Mutating a minibinder against a GPW/gp25 family protein

The target is a GPW/gp25 family protein from uncultured Shewanella sp.

Target sequence: MHKSFPFQINQYGHIQEADDDKHLRDMMEQILFTIPGERVNRPEFGCGVQLLVFGSIQAEMLSVKQSMIQIELQKYLGHLMQLQAVNITAHESQLDILIRYLPFVGDQAKEVVFTR

Starting binder sequence: SKLEEIFEKYLPKVEKQKTKLAAIKVILKAGNELRNVVRKELKKDPHDEMYLKIAQLIRDFYDILGDKLMSDASAESVKQAFKDFREKVRAAQ

The two are predicted to dock like this:
Amino acid sequence: MHKSFPFQINQYGHIQEADDDKHLRDMMEQILFTIPGERVNRPEFGCGVQLLVFGSIQAEMLSVKQSMIQIELQKYLGHLMQLQAVNITAHESQLDILIRYLPFVGDQAKEVVFTR
Amino acid sequence: SKLEEIFEKYLPKVEKQKTKLAAIKVILKAGNELRNVVRKELKKDPHDEMYLKIAQLIRDFYDILGDKLMSDASAESVKQAFKDFREKVRAAQ
């Protein structure tokens, strides 16, 4: 049942679409917000971070989720970037997920925030 | 080696941790340093078969680490996985 990757990968294990920052951020978004089981051929893929808003948001749960995000991002994208920080901030019914990273193409640290 | 120095730096710190999550956080710091070494070496020689293998070993280890984080695996199981990972990296050199 595990026959394909959750996104296109070229013959060298790189994402085929390109290495620019927009594509890197799009891949991060897919990794963060795909719910495990959502992909039939890769049911383990995705962090499903948006589901945090449906439960009690406690410091221990945020810390576990931040660690899981770090693991998953490095697993899929660690050949394209160095992950520097993952921070989840919860307020009211909104999550902000801050990702700080250093793309290997270029040498400037970058930061993206995903809101859900 | 530079990779072995990183393992020597982090193994005692990992062993000191009392919980699974605390051990994983220390291991993730070690992983960042290991990836940085691999990145620098593959920049010099993108076809270095040893470092390509080590890059694959790092990805496989992160898969194992994610499974243990999300399961009822113990802190000791996580620590053992890190030691096993060190041995695989040694064998690839």

All structures and binding effects described here are computed predictions, not laboratory measurements.

Step 1. With the starting design as the reference, what does L65->E in binder helix 3 do? Result: Predicted affinity is lower, and the reference stays. L65 only grazes target I71, and the mutant cannot be placed reliably on the target. A charged carboxylate may be poorly suited to a spot beside that hydrophobic side chain.

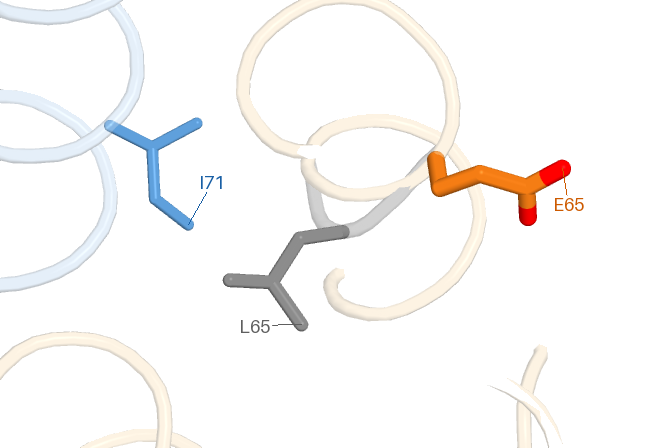
L65->E overlaid on the reference pose near target I71, with the old side chain gray, the new one orange and target residues blue. Here and below, any dashes link polar atoms that lie close in one sampled model; the text counts only contacts that most of the models share.

Step 2. How does the binder respond to L69->A in helix 3? Result: Predicted binding is reduced, so the mutation is dropped. L69 nestles against target V64, S67, M68 and I71. The mutant's binding geometry is uncertain, but alanine is probably too short to cover this largely nonpolar patch.

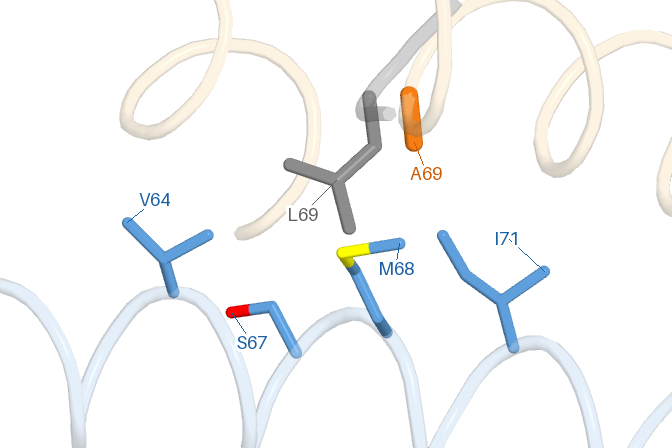
L69->A with target V64, S67, M68 and I71.

Step 3. What follows from pairing I24->F with L28->I in binder helix 2? Result: The pair has lower predicted affinity and is set aside. In the reference, I24 brushes target I71, while L28 rests on target S67, Q70 and I71. No dependable model of the new contacts emerges. Either the larger ring or the shifted branch could disturb the fit.

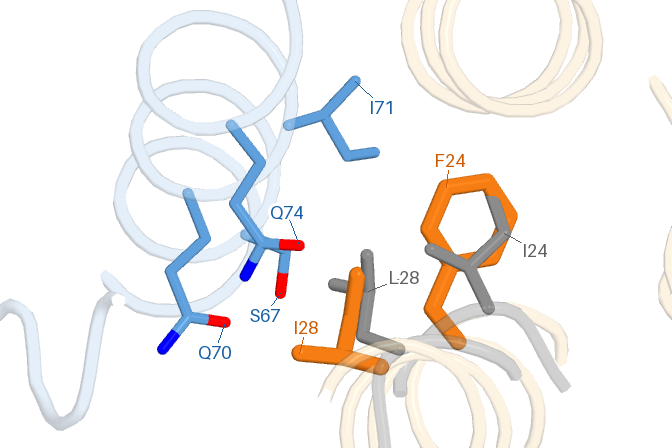
I24->F and L28->I with target S67, Q70, I71 and Q74.

Step 4. What happens with K18->A in a binder loop and G66->R in helix 3? Result: Predicted binding is improved, and this design becomes the reference. G66 scarcely reaches target M68 and I71, whereas R66 lies against target E72 and forms a salt bridge with it, despite the like charge of target K75 nearby. Binder N32 gains a hydrogen bond to the target L83 backbone, and binder Y62 to target Q74, while binder R35 loses its packing against Q74. Position 18 has no lasting target contact either way, so the salt bridge is a plausible cause, though neither mutation is tested alone.

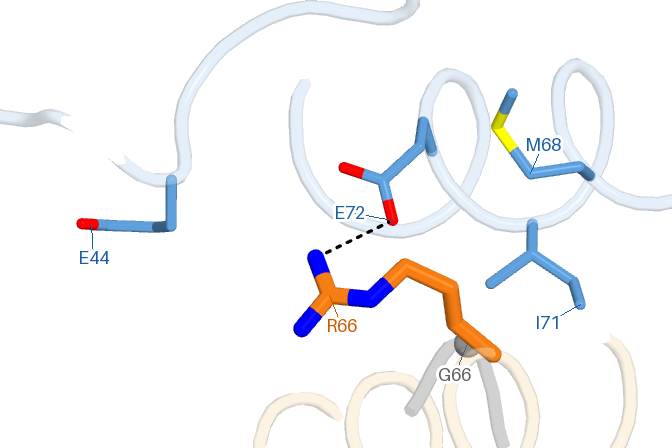
G66->R with target E44, M68, I71 and E72.

Step 5. How does the binder fare with L28->I and L69->R together? Result: Predicted affinity is far lower, and neither is kept. L28 contacts target Q70 and I71 and hydrogen-bonds through its backbone to target Q74; L69 covers target V64, S67 and M68. The mutant's placement is unresolved. A charge on that nonpolar patch may be costly, but L28->I could also contribute.

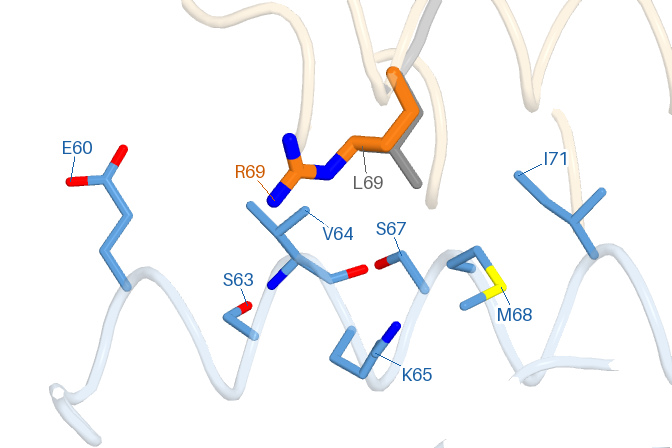
L69->R overlaid on the reference pose near target V64, S67, M68 and I71.

Step 6. What is the effect of I24->W in binder helix 2? Result: Predicted binding is sharply reduced, so I24 stays. Isoleucine makes only marginal contact with target I71, and the tryptophan variant yields no trustworthy complex. Together with step 3, this suggests too little room for an aromatic ring.

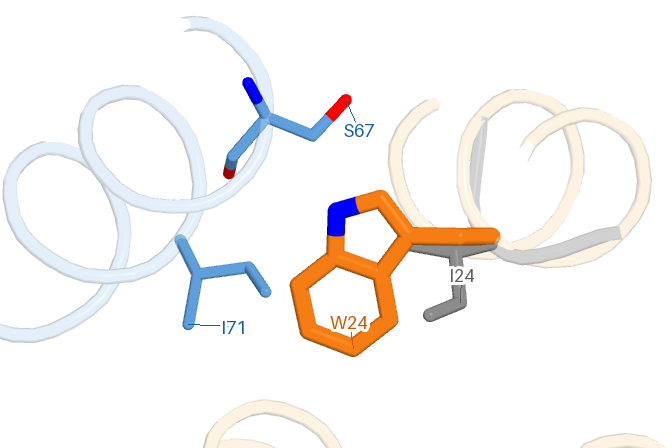
I24->W overlaid on the reference pose near target S67 and I71.

Step 7. Where does R39->L in helix 2 leave the binder? Result: Its predicted affinity is much lower, and the reference stands. R39 leans on target F104, while leucine's contacts cannot be established. Although leucine might seem a natural partner for phenylalanine, this site may prefer a flat, polar group.

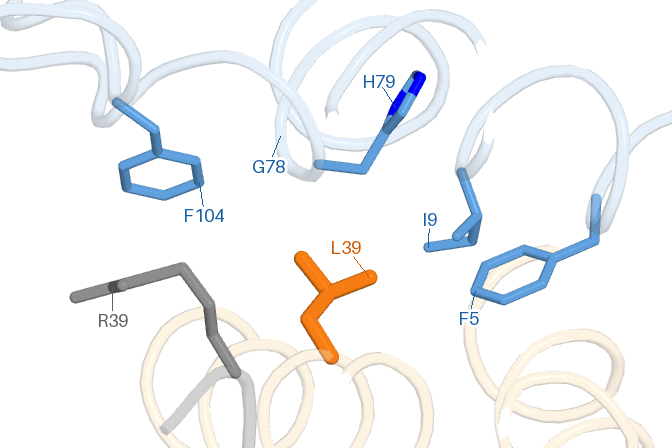
R39->L with target G78, H79 and F104.

Step 8. What does Y62->F in binder helix 3 change? Result: Predicted binding is reduced, and tyrosine is retained. Y62 sits against target I71, Q74 and K75 and hydrogen-bonds to Q74. F62 still meets I71 and Q74 but loses that bond and the K75 contact. Binder N32 also loses its hydrogen bond to Q74, although binder R35 gains bonding and packing there. The hydroxyl appears to help organize this polar region.

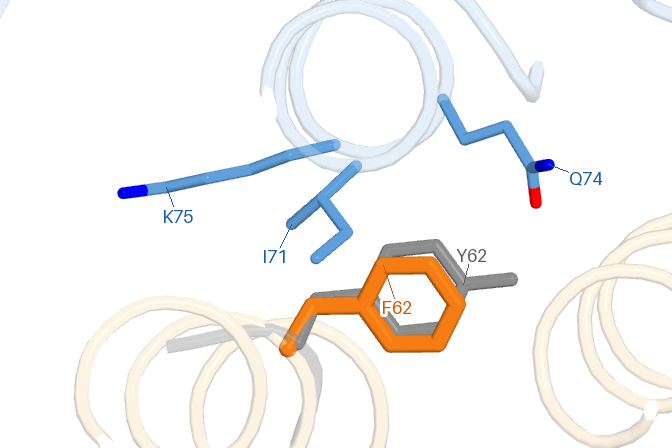
Y62->F with target I71, Q74 and K75.

Step 9. What comes of R39->H in binder helix 2 with S71->G in a loop? Result: Predicted affinity is higher, and both mutations enter the reference. H39 preserves the contact with target F104, and binder L69 regains contact with target I71. Neither residue at position 71 engages the target consistently. Histidine fits the idea of a flat, polar partner for F104, but its effect cannot be separated from the glycine's.

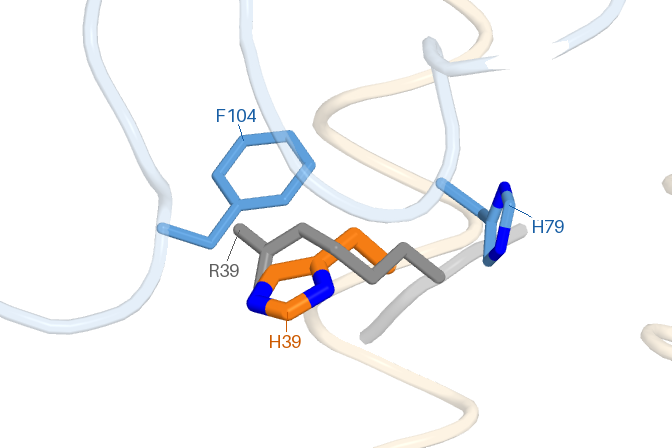
R39->H with target H79 and F104.

Step 10. How does the charge reversal E49->K in binder helix 3 turn out? Result: It reduces predicted binding and is discarded. Neither side chain has a persistent target contact, so the contacts do not explain the loss.

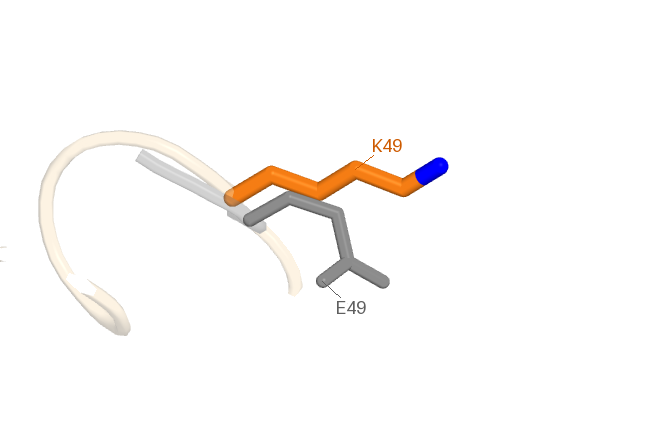
E49->K, with no target residue close enough to draw.

Step 11. What happens with R35->Q in binder helix 2? Result: Predicted affinity is far higher, making this the reference. R35 hydrogen-bonds to the backbone of target Q74 and K75; Q35 keeps the Q74 bond and the packing against target G78. Binder R59 now meets target K75. Binder R66 settles against target I71, near the like charge of K75, giving up its packing on target E72 and its hydrogen bond to the target E44 backbone. A shorter, neutral donor may satisfy the backbone while bringing less positive charge near K75.

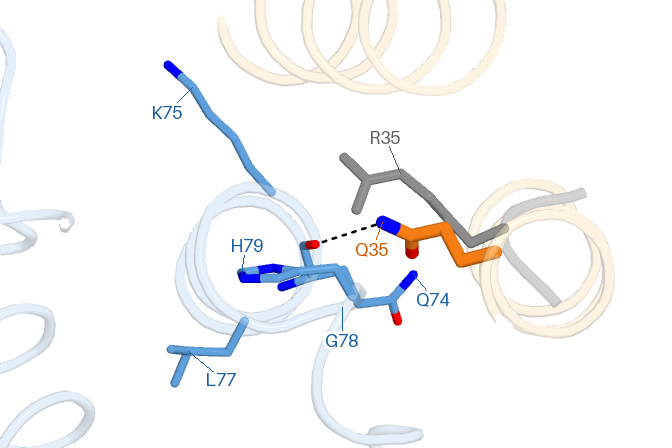
R35->Q with target Q74, K75 and G78.

Step 12. How does Y62->T in helix 3 affect the binder? Result: Predicted binding is greatly reduced, so Y62 remains. Tyrosine hydrogen-bonds to target Q74 and lies along both Q74 and target K75. The mutant has no reliably modelled orientation, but threonine's hydroxyl probably cannot stand in without the ring's reach and surface.

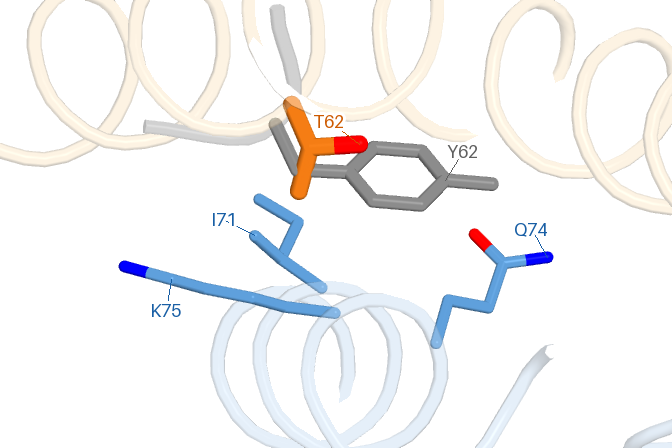
Y62->T with target I71, Q74 and K75.

Step 13. What do N32->Q and K43->D in binder helix 2 do together? Result: Predicted binding is essentially unchanged, and the reference stays. Like N32, Q32 touches target Q82 and hydrogen-bonds to the target L83 backbone, so either amide seems to serve. Position 43 has no stable target contact before or after. A new hydrogen bond from binder N36 to Q82 brings no evident net gain.

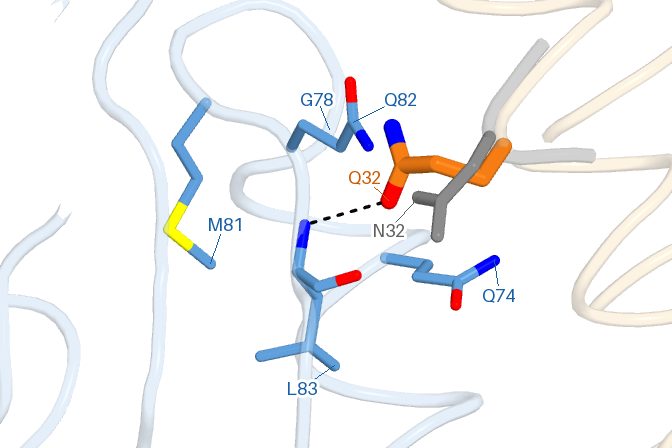
N32->Q with target Q74, Q82 and L83.

Step 14. What is the outcome of N32->K in binder helix 2 with Y62->E in helix 3? Result: Predicted affinity is much lower, and both are rejected. The mutations replace the amide that meets target Q82 and L83 and the ring that meets target Q74 and K75. The new contacts are uncertain. Losing the ring could account for the drop, as in step 12, but lysine's share is unknown.

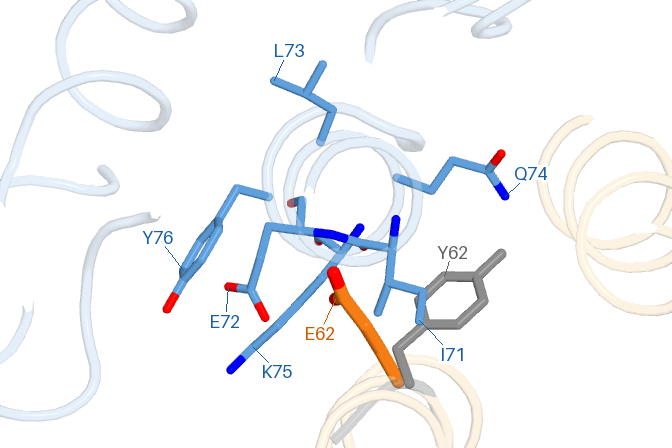
Y62->E overlaid on the reference pose near target I71, E72, Q74 and K75.

Step 15. How does the charge reversal K53->E in binder helix 3 turn out? Result: Predicted affinity is about the same, and the mutation is not adopted. Neither residue holds a contact with the target, which is consistent with a tolerant position.

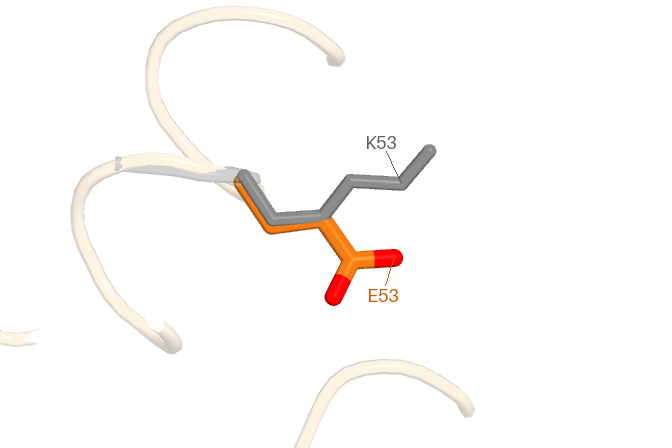
K53->E, with no target residue near enough to show.

Step 16. What follows from L42->V in binder helix 2 with R59->L in helix 3? Result: The pair leaves predicted binding roughly unchanged and is not carried forward. Position 42 makes no regular target contact in either form. L59 rests against target K75 as R59 does, suggesting that this contact needs no charge.

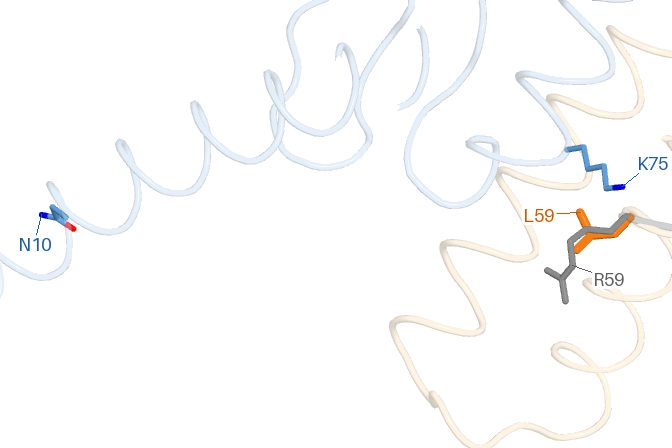
R59->L with target N10 and K75.

The best design overall is the reference from step 11, carrying K18->A, R35->Q, R39->H, G66->R and S71->G. Its predicted affinity is far higher than the starting design's, and its interface is modelled with confidence.

Final binder sequence: SKLEEIFEKYLPKVEKQATKLAAIKVILKAGNELQNVVHKELKKDPHDEMYLKIAQLIRDFYDILRDKLMGDASAESVKQAFKDFREKVRAAQ

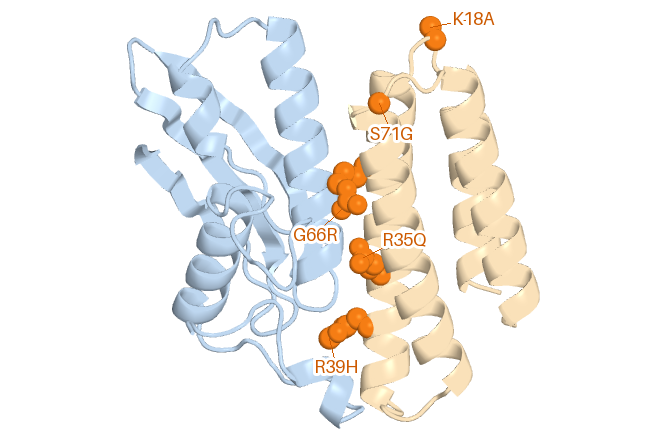
The final complex, with the target pale blue, the binder pale orange and side chains that differ from the start as orange spheres.

The predictions favor a binder that covers the target's helical patch around V64, S67, M68 and I71 with aliphatic side chains, here binder L21, L28, L65, L69 and M70. Around this patch they favor polar partners: binder K25 for target S63, an amide at 32 for the target L83 backbone, and glutamine at 35 for the target Q74 backbone. Tyrosine at 62 offers both a ring and a hydroxyl to Q74. Binder D63 and R66 form salt bridges with target K75 and E72, respectively, and H39 meets target F104, although R66 and H39 are each tested only alongside another mutation.

The predictions argue against glutamate at binder position 65, alanine at 69, tryptophan at 24, leucine at 39 and removal of the ring or hydroxyl at 62. Paired mutations also cast doubt on phenylalanine at 24, isoleucine at 28, lysine at 32 and arginine at 69. Positions without target contacts can tolerate change, but E49->K shows that they too can lower predicted affinity.